Q: The target is a DZANK-type domain-containing protein from unclassified Candidatus Omnitrophota.

Target sequence: MFGGISLKQGGAALEITEVKVYPKSRGNRKLKAYATVTFDNAFVVRNVKVIEGGKGLFVAMPSRKVQRPCPRCRKSNSIASRFCNFCGIPLELPRNFNPQQETRDIAHPITQEFRSYLEQKVLEAYEQEVKKRAQTDSQTV

Starting minibinder: QNFKDILNVFEAPYGEIGSLLVKEGDRYVVYENEPSPYGGEFIKVLSTDDYQEAFDKAEELAQ

Here is the predicted structure of the unmutated complex.
Amino acid sequence: MFGGISLKQGGAALEITEVKVYPKSRGNRKLKAYATVTFDNAFVVRNVKVIEGGKGLFVAMPSRKVQRPCPRCRKSNSIASRFCNFCGIPLELPRNFNPQQETRDIAHPITQEFRSYLEQKVLEAYEQEVKKRAQTDSQTV
Amino acid sequence: QNFKDILNVFEAPYGEIGSLLVKEGDRYVVYENEPSPYGGEFIKVLSTDDYQEAFDKAEELAQ
């Protein structure tokens, strides 16, 4: 037992040092962009998303789909899949299904202060990238 | 937000659920995903007794 170890807030706060934004051109009106965020020039998180919600743009962290086994072949499929990707049988949705629980974040801020900071940095970068592309008349094909 | 009688799930191009077709009593009800930081909210946008009308609307909304 480590009695007497004091864990202090370190002098190295986590800093976002780069945000690369990849706007979506069309096909879905709610998902506006993906972003890649670099922390302290040393650690990267990819597949951050810029999403148009009911109250404006917000940032979602990368996520994975929750899995469940096929009742016939036992291989894993996403919980909302309608057919097994391996043996082809139809899959029924769970009773009392909650579509918000289809995914889980792979990485996320653990404090609200950092979540707000991250969101601000990503949305600022998004707006700048959109302005840049509009000025150059670049278009995603 | 839980749904008991989902008839169909319509996936958006980026791989998340974009809309739902749900049976509520004798009605076919369409919900559209309004995503948010809290996991999103599925908003009722149509209630009808016409299955094909509901199916077409849900498919359209997921795009």

A: The structures and binding effects described here, however plausible, are computed predictions rather than measurements.

Q: What does G40→H, in the binder's fourth strand, do?

A: The design ranks about the same as the start, which remains the running best. Histidine puts a polar ring where there was no side chain, but neither version has a reliable placement on the target, so their contacts cannot be compared.

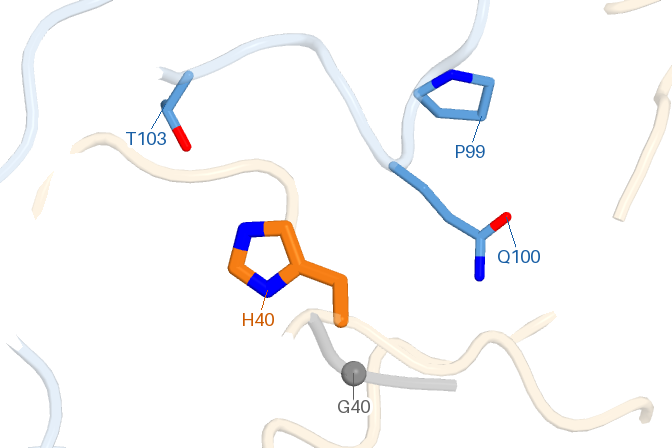
G40→H is shown near target P99, Q100 and T103, with the old residue gray, the new one orange and the target's residues blue. Here and below, any dashes link polar atoms that lie close in one sampled model; a bond that most other predictions lack is treated as absent in the text.

Q: What about I6→D, in a binder loop?

A: It ranks worse and is dropped. A hydrophobic side chain becomes a small, negatively charged one. With both complexes uncertain, no particular contact explains the decline.

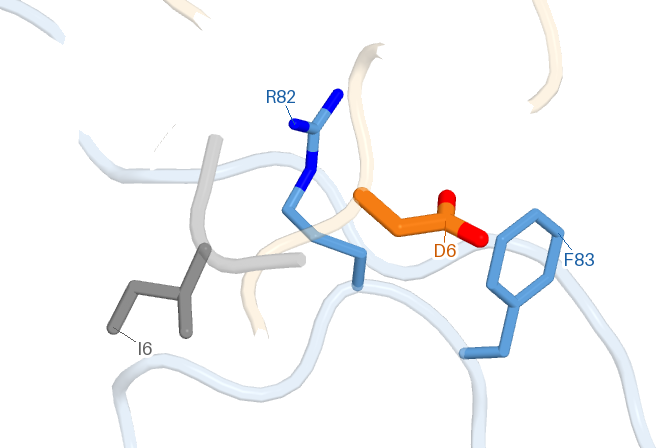
I6→D is shown with target R82 and F83, the old binder laid onto the new pose.

Q: And Y14→F, in another loop?

A: Predicted binding is essentially unchanged, and tyrosine stays. Phenylalanine keeps the ring and loses the hydroxyl, but the binder's position is still too doubtful to say what either touches.

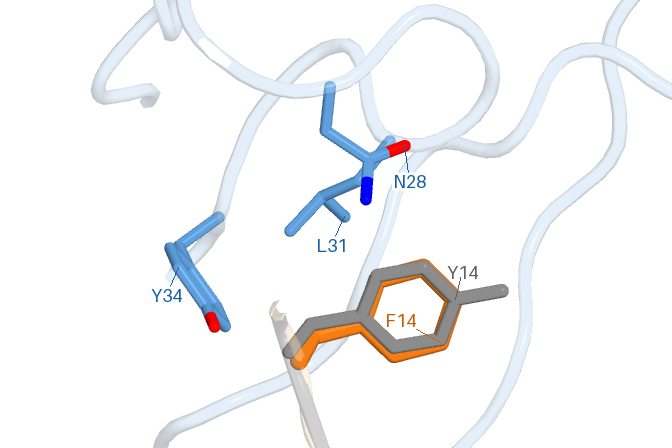
Y14→F appears with target N28, L31 and Y34.

Q: How does S36→R, in the third strand, fare?

A: It ranks level with the start and is not kept. Trading a small hydroxyl group for a long, positive side chain leaves the binding arrangement unresolved.

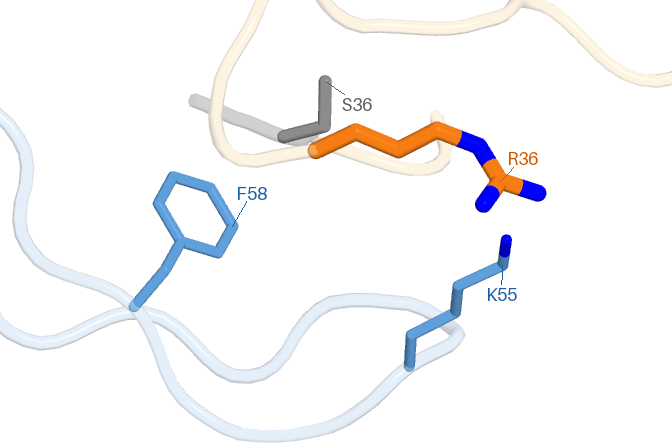
S36→R is drawn with target K55 and F58.

Q: What happens with E11→G, in the first strand?

A: The modelled interaction is about as strong as before, so glutamate remains. Glycine removes a charge and loosens the backbone, but there are no dependable contacts to interpret.

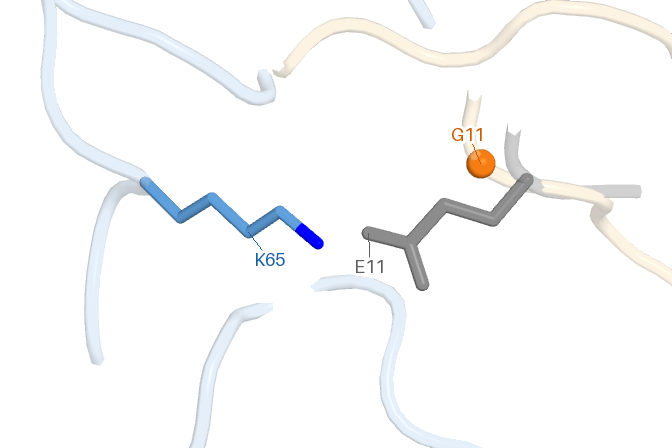
E11→G is shown beside target K65.

Q: And Q1→E, at the binder's N-terminus?

A: The ranking hardly moves, and the change is left behind. An amide becomes an acid of similar size, with neither version docking convincingly.

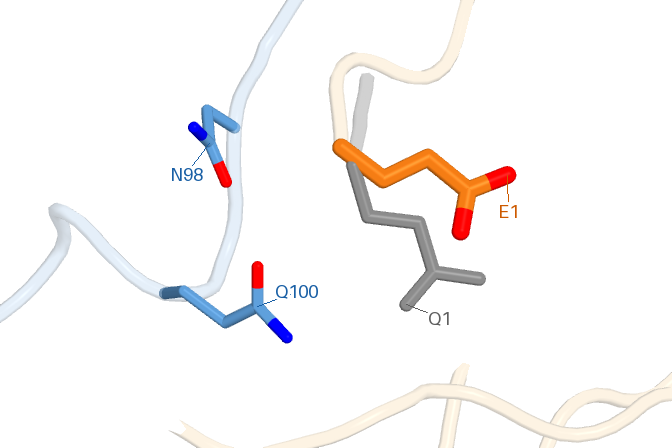
Q1→E appears with target N98 and Q100.

Q: What does A62→Y do in the binder's helix?

A: It gives a poorer predicted binder, so the start is still the running best. Tyrosine is much bulkier than alanine, but the uncertain complexes offer no explanation.

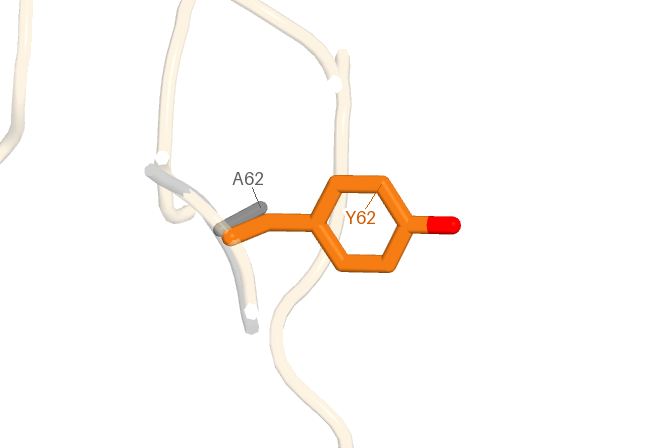
A62→Y is shown with no target residue close enough to draw.

Q: What about the loop change P13→D?

A: This design is predicted to bind more tightly and becomes the running best. The binder now takes a credible position, in which its D13 just grazes target L31 and Y34. Such light contact hardly explains the gain. Replacing proline frees the backbone and adds a hydrogen-bond acceptor on the side chain, which may help the loop settle against the target.

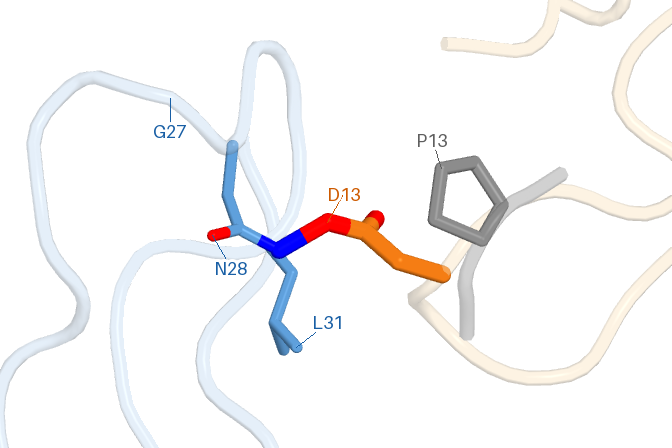
P13→D is drawn with target G27, N28 and L31.

Q: With D13 carried forward, how does the loop change Y38→T fare?

A: It ranks about the same and is not adopted. The tyrosine only brushes target Q112, and threonine makes no consistent contact, so there seems to be little at stake here.

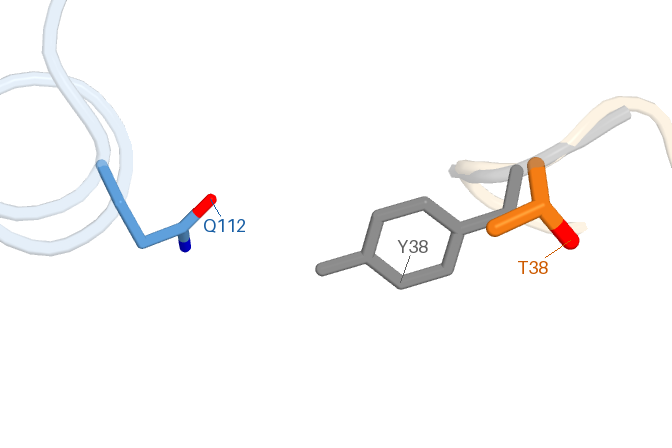
Y38→T is shown near target Q112.

Q: What happens with I6→M?

A: The modelled interaction gets far weaker, and isoleucine stays. In the running best, binder I6 rests against target L93 and F97, whereas with methionine the binder has no reliable placement. Both side chains are hydrophobic, so this patch may prefer isoleucine's compact, branched shape to a longer, more flexible chain.

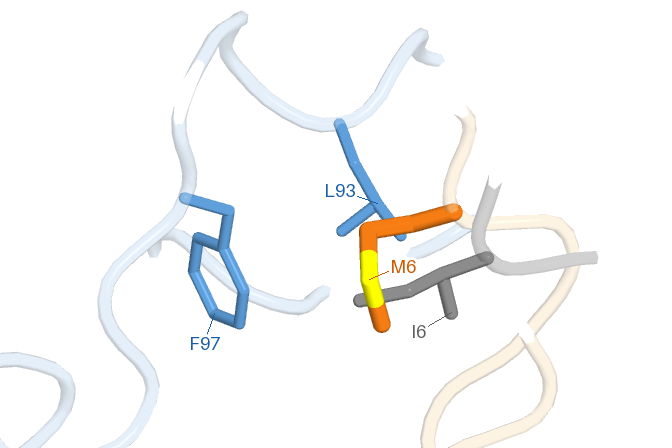
I6→M appears with target L93 and F97.

Q: What about two loop changes together, E16→W and P37→R?

A: The pair ranks better, and both enter the running best. Binder E16 only skims target E102 and T103, while W16 lays its large ring against target F58. Binder R37 keeps proline's contact with that same F58 and adds a salt bridge to target E119. Elsewhere, the backbone of binder I17 loses a hydrogen bond to target E102.

Aromatic packing, a new charge pair and the removal of an acid near target E102 could all help, but this design cannot divide the credit between the changes.

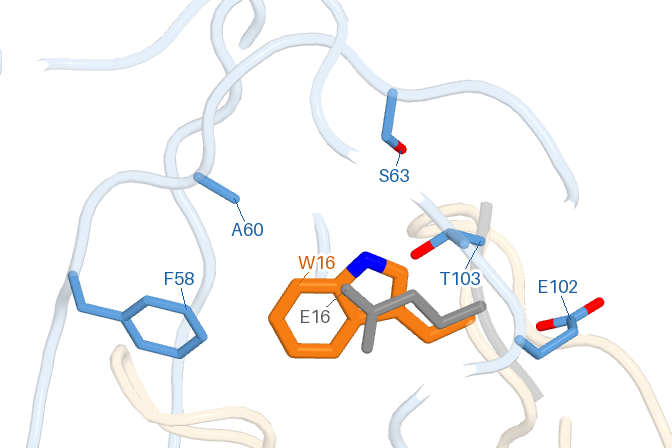
E16→W is shown with target F58, A60, S63, E102 and T103.

Q: How about N8→M in the first strand, with I17→K in a loop?

A: This design is a far poorer predicted binder, and both changes are discarded. Binder N8 has only a glancing contact with target R82, but binder I17 nestles among target F97, P99 and E102. After the changes, the complex becomes uncertain. Placing a charge against the nonpolar rings of F97 and P99 is a plausible cause, though the methionine may contribute too.

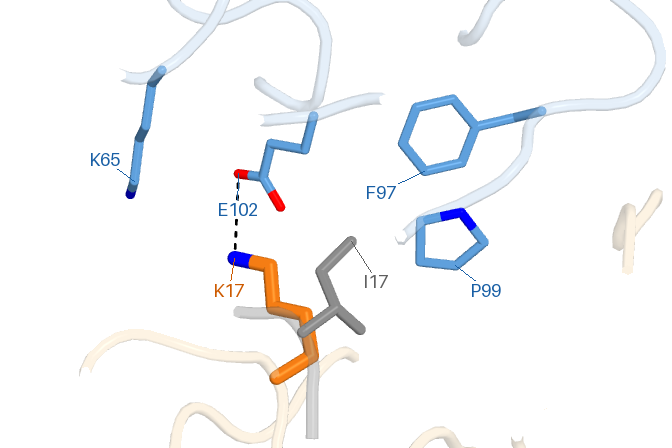
I17→K is drawn with target K65, F97, P99 and E102.

Q: What does G40→S do in the fourth strand?

A: It is superior by the score and becomes the running best. Serine keeps glycine's backbone hydrogen bond to target Q100 and also packs against that residue. Other contacts appear as well: binder Q1 meets target Q100, binder I6 reaches target P99, and the backbone of binder G15 hydrogen-bonds to target K65.

A small side chain may steady the strand and help its surroundings fit. Histidine brought no gain here, but that was in the starting binder, so the comparison does not establish a size limit.

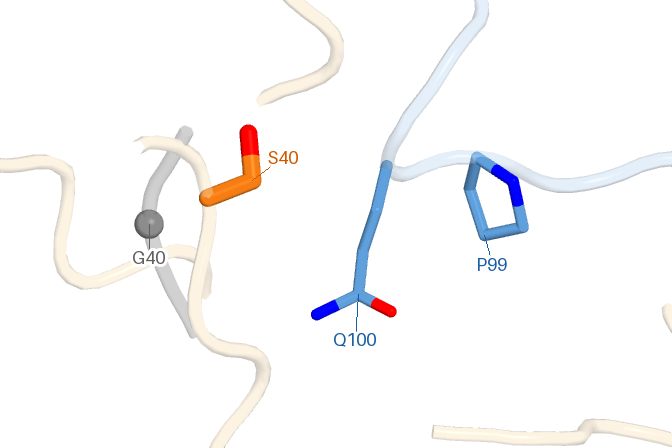
G40→S appears with target P99 and Q100.

Q: What if R37→P restores the original loop residue?

A: The design is predicted to bind more weakly, so arginine stays. Proline still lies against target F58, but it loses arginine's salt bridge and packing with target E119, along with a hydrogen bond to the backbone of target L57. This isolates a benefit from R37, probably through its reach and positive charge. It leaves the separate value of binder W16 open.

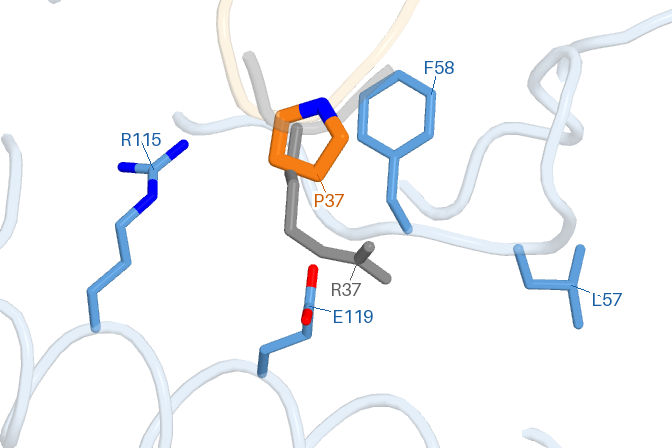
R37→P is shown with target L57, F58, R115 and E119.

Q: And L20→I in the second strand, together with E41→Y in the fourth?

A: The ranking is about even, and neither is carried forward. Isoleucine packs against target P99 just as leucine does. Binder E41 lightly touches target K55 and Q100, and tyrosine only grazes Q100. The contacts are largely preserved, which fits the outcome.

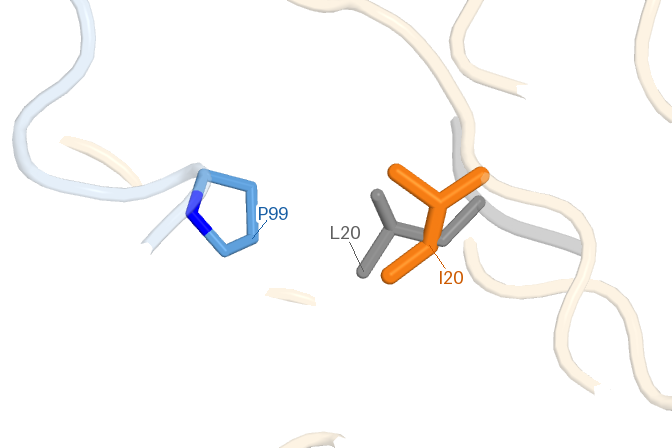
L20→I is drawn beside target P99.

Q: What comes of E11→Q, in the first strand?

A: Predicted binding holds steady, and the running best keeps glutamate. Its salt bridge with target K65 becomes a hydrogen bond, while binder Y14 gains contact with target L31. A neutral polar partner may be enough for this lysine, or the added packing may offset the lost charge.

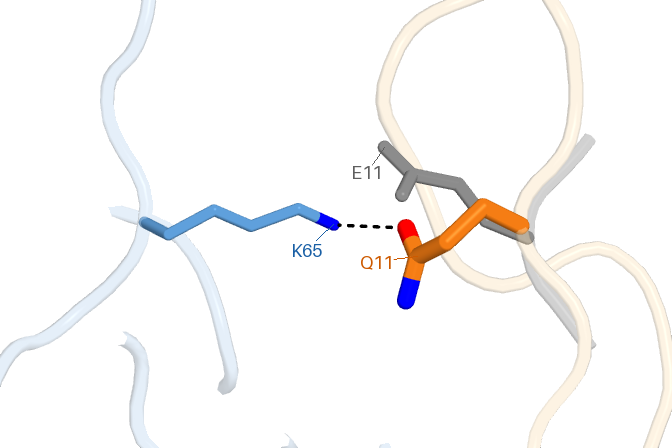
E11→Q appears with target K65.

Q: What does E41→Y do by itself?

A: It too ranks about the same and is not kept. Faint contacts with target K55 and Q100 again give way to a faint one with Q100 alone. The ring apparently finds little to cover, and the result suggests that the earlier pair was not hiding two opposing effects.

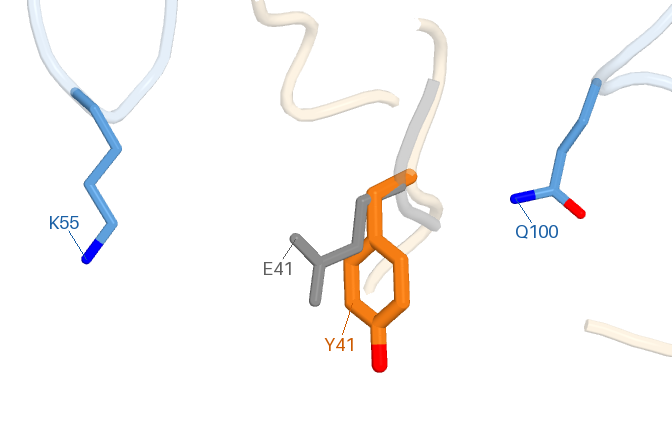
E41→Y is shown with target K55 and Q100.

Q: How does the loop change Y14→D fare?

A: It ranks far worse and is rejected. Binder Y14 lies against target K30 and I51, whereas aspartate touches and hydrogen-bonds to target N28 instead. The disturbance spreads: binder D13 loses its packing with target L31 and its hydrogen bond to that residue's backbone, and binder W16 leaves target F58. Binder V9 gains contact with target F97, but binder E11 ends up near the like-charged target E102.

The aromatic ring seems to hold this loop in place, a role that the new polar contact does not fill.

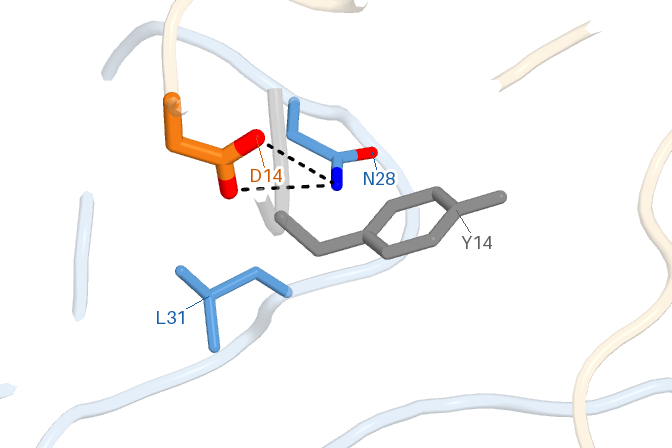
Y14→D is drawn with target N28 and L31, the old binder laid onto the new pose.

Q: And L21→I, in the second strand?

A: The modelled interaction is much the same, so leucine remains. Neither side chain makes lasting contact with the target, and the swap preserves size and hydrophobicity.

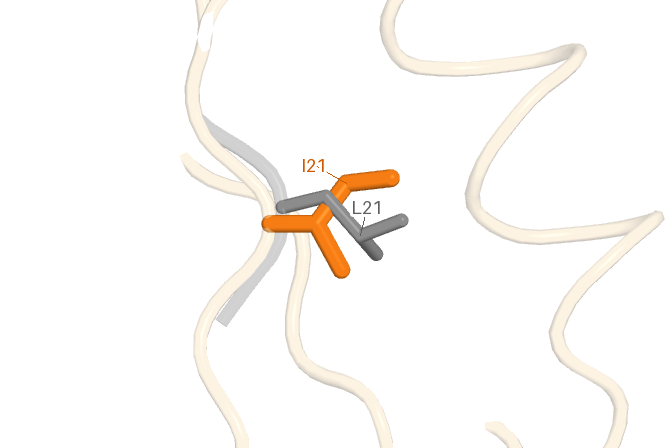
L21→I is shown with no target residue near enough to draw.

Q: Which design is best overall?

A: It is the one carrying P13→D, E16→W, P37→R and G40→S. It ranks far better than the start, and its interface is predicted with confidence.

Its sequence is: QNFKDILNVFEADYGWIGSLLVKEGDRYVVYENEPSRYGSEFIKVLSTDDYQEAFDKAEELAQ

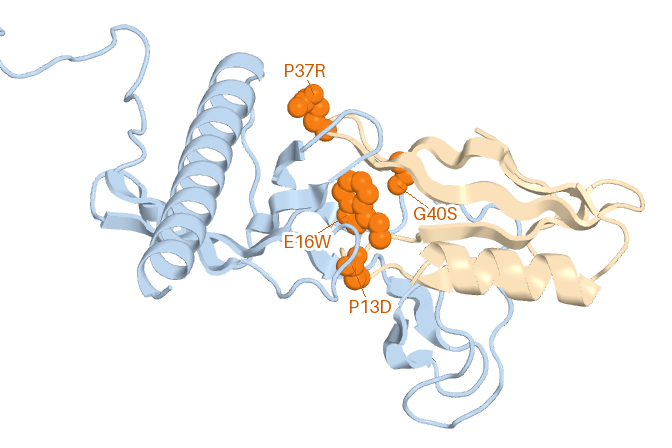
The whole final complex is shown with the target pale blue, the binder pale orange and the side chains that differ from the start as orange spheres.

Q: What does this target want from a binder?

A: The predictions favor well-fitted hydrophobic side chains against the target loop bearing L93, F97 and P99. Binder I6 and I17 cover this patch, with F3, L20 and F42 also gathered around target P99. Isoleucine is preferred to methionine at binder position 6, while position 20 accepts leucine or isoleucine. They also favor an aromatic ring at binder position 14, against target K30 and I51. Binder W16 supplies another against target F58, although its benefit is seen only together with R37.

Around that packing, the favored polar groups are arginine at binder position 37, reaching target E119 and the backbone of L57, and serine at position 40, beside target Q100. Aspartate suits binder position 13, where in the best design it hydrogen-bonds to target N28 and the backbones of R29 and L31. At binder position 11, either glutamate or glutamine can partner target K65.

The predictions argue against methionine or aspartate at binder position 6, aspartate at 14, and proline at 13 or 37. They also disfavor N8→M combined with I17→K and, in the starting binder, A62→Y for no evident reason. The changes tried at binder positions 21, 38 and 41, which touch the target lightly or not at all, offer no predicted gain.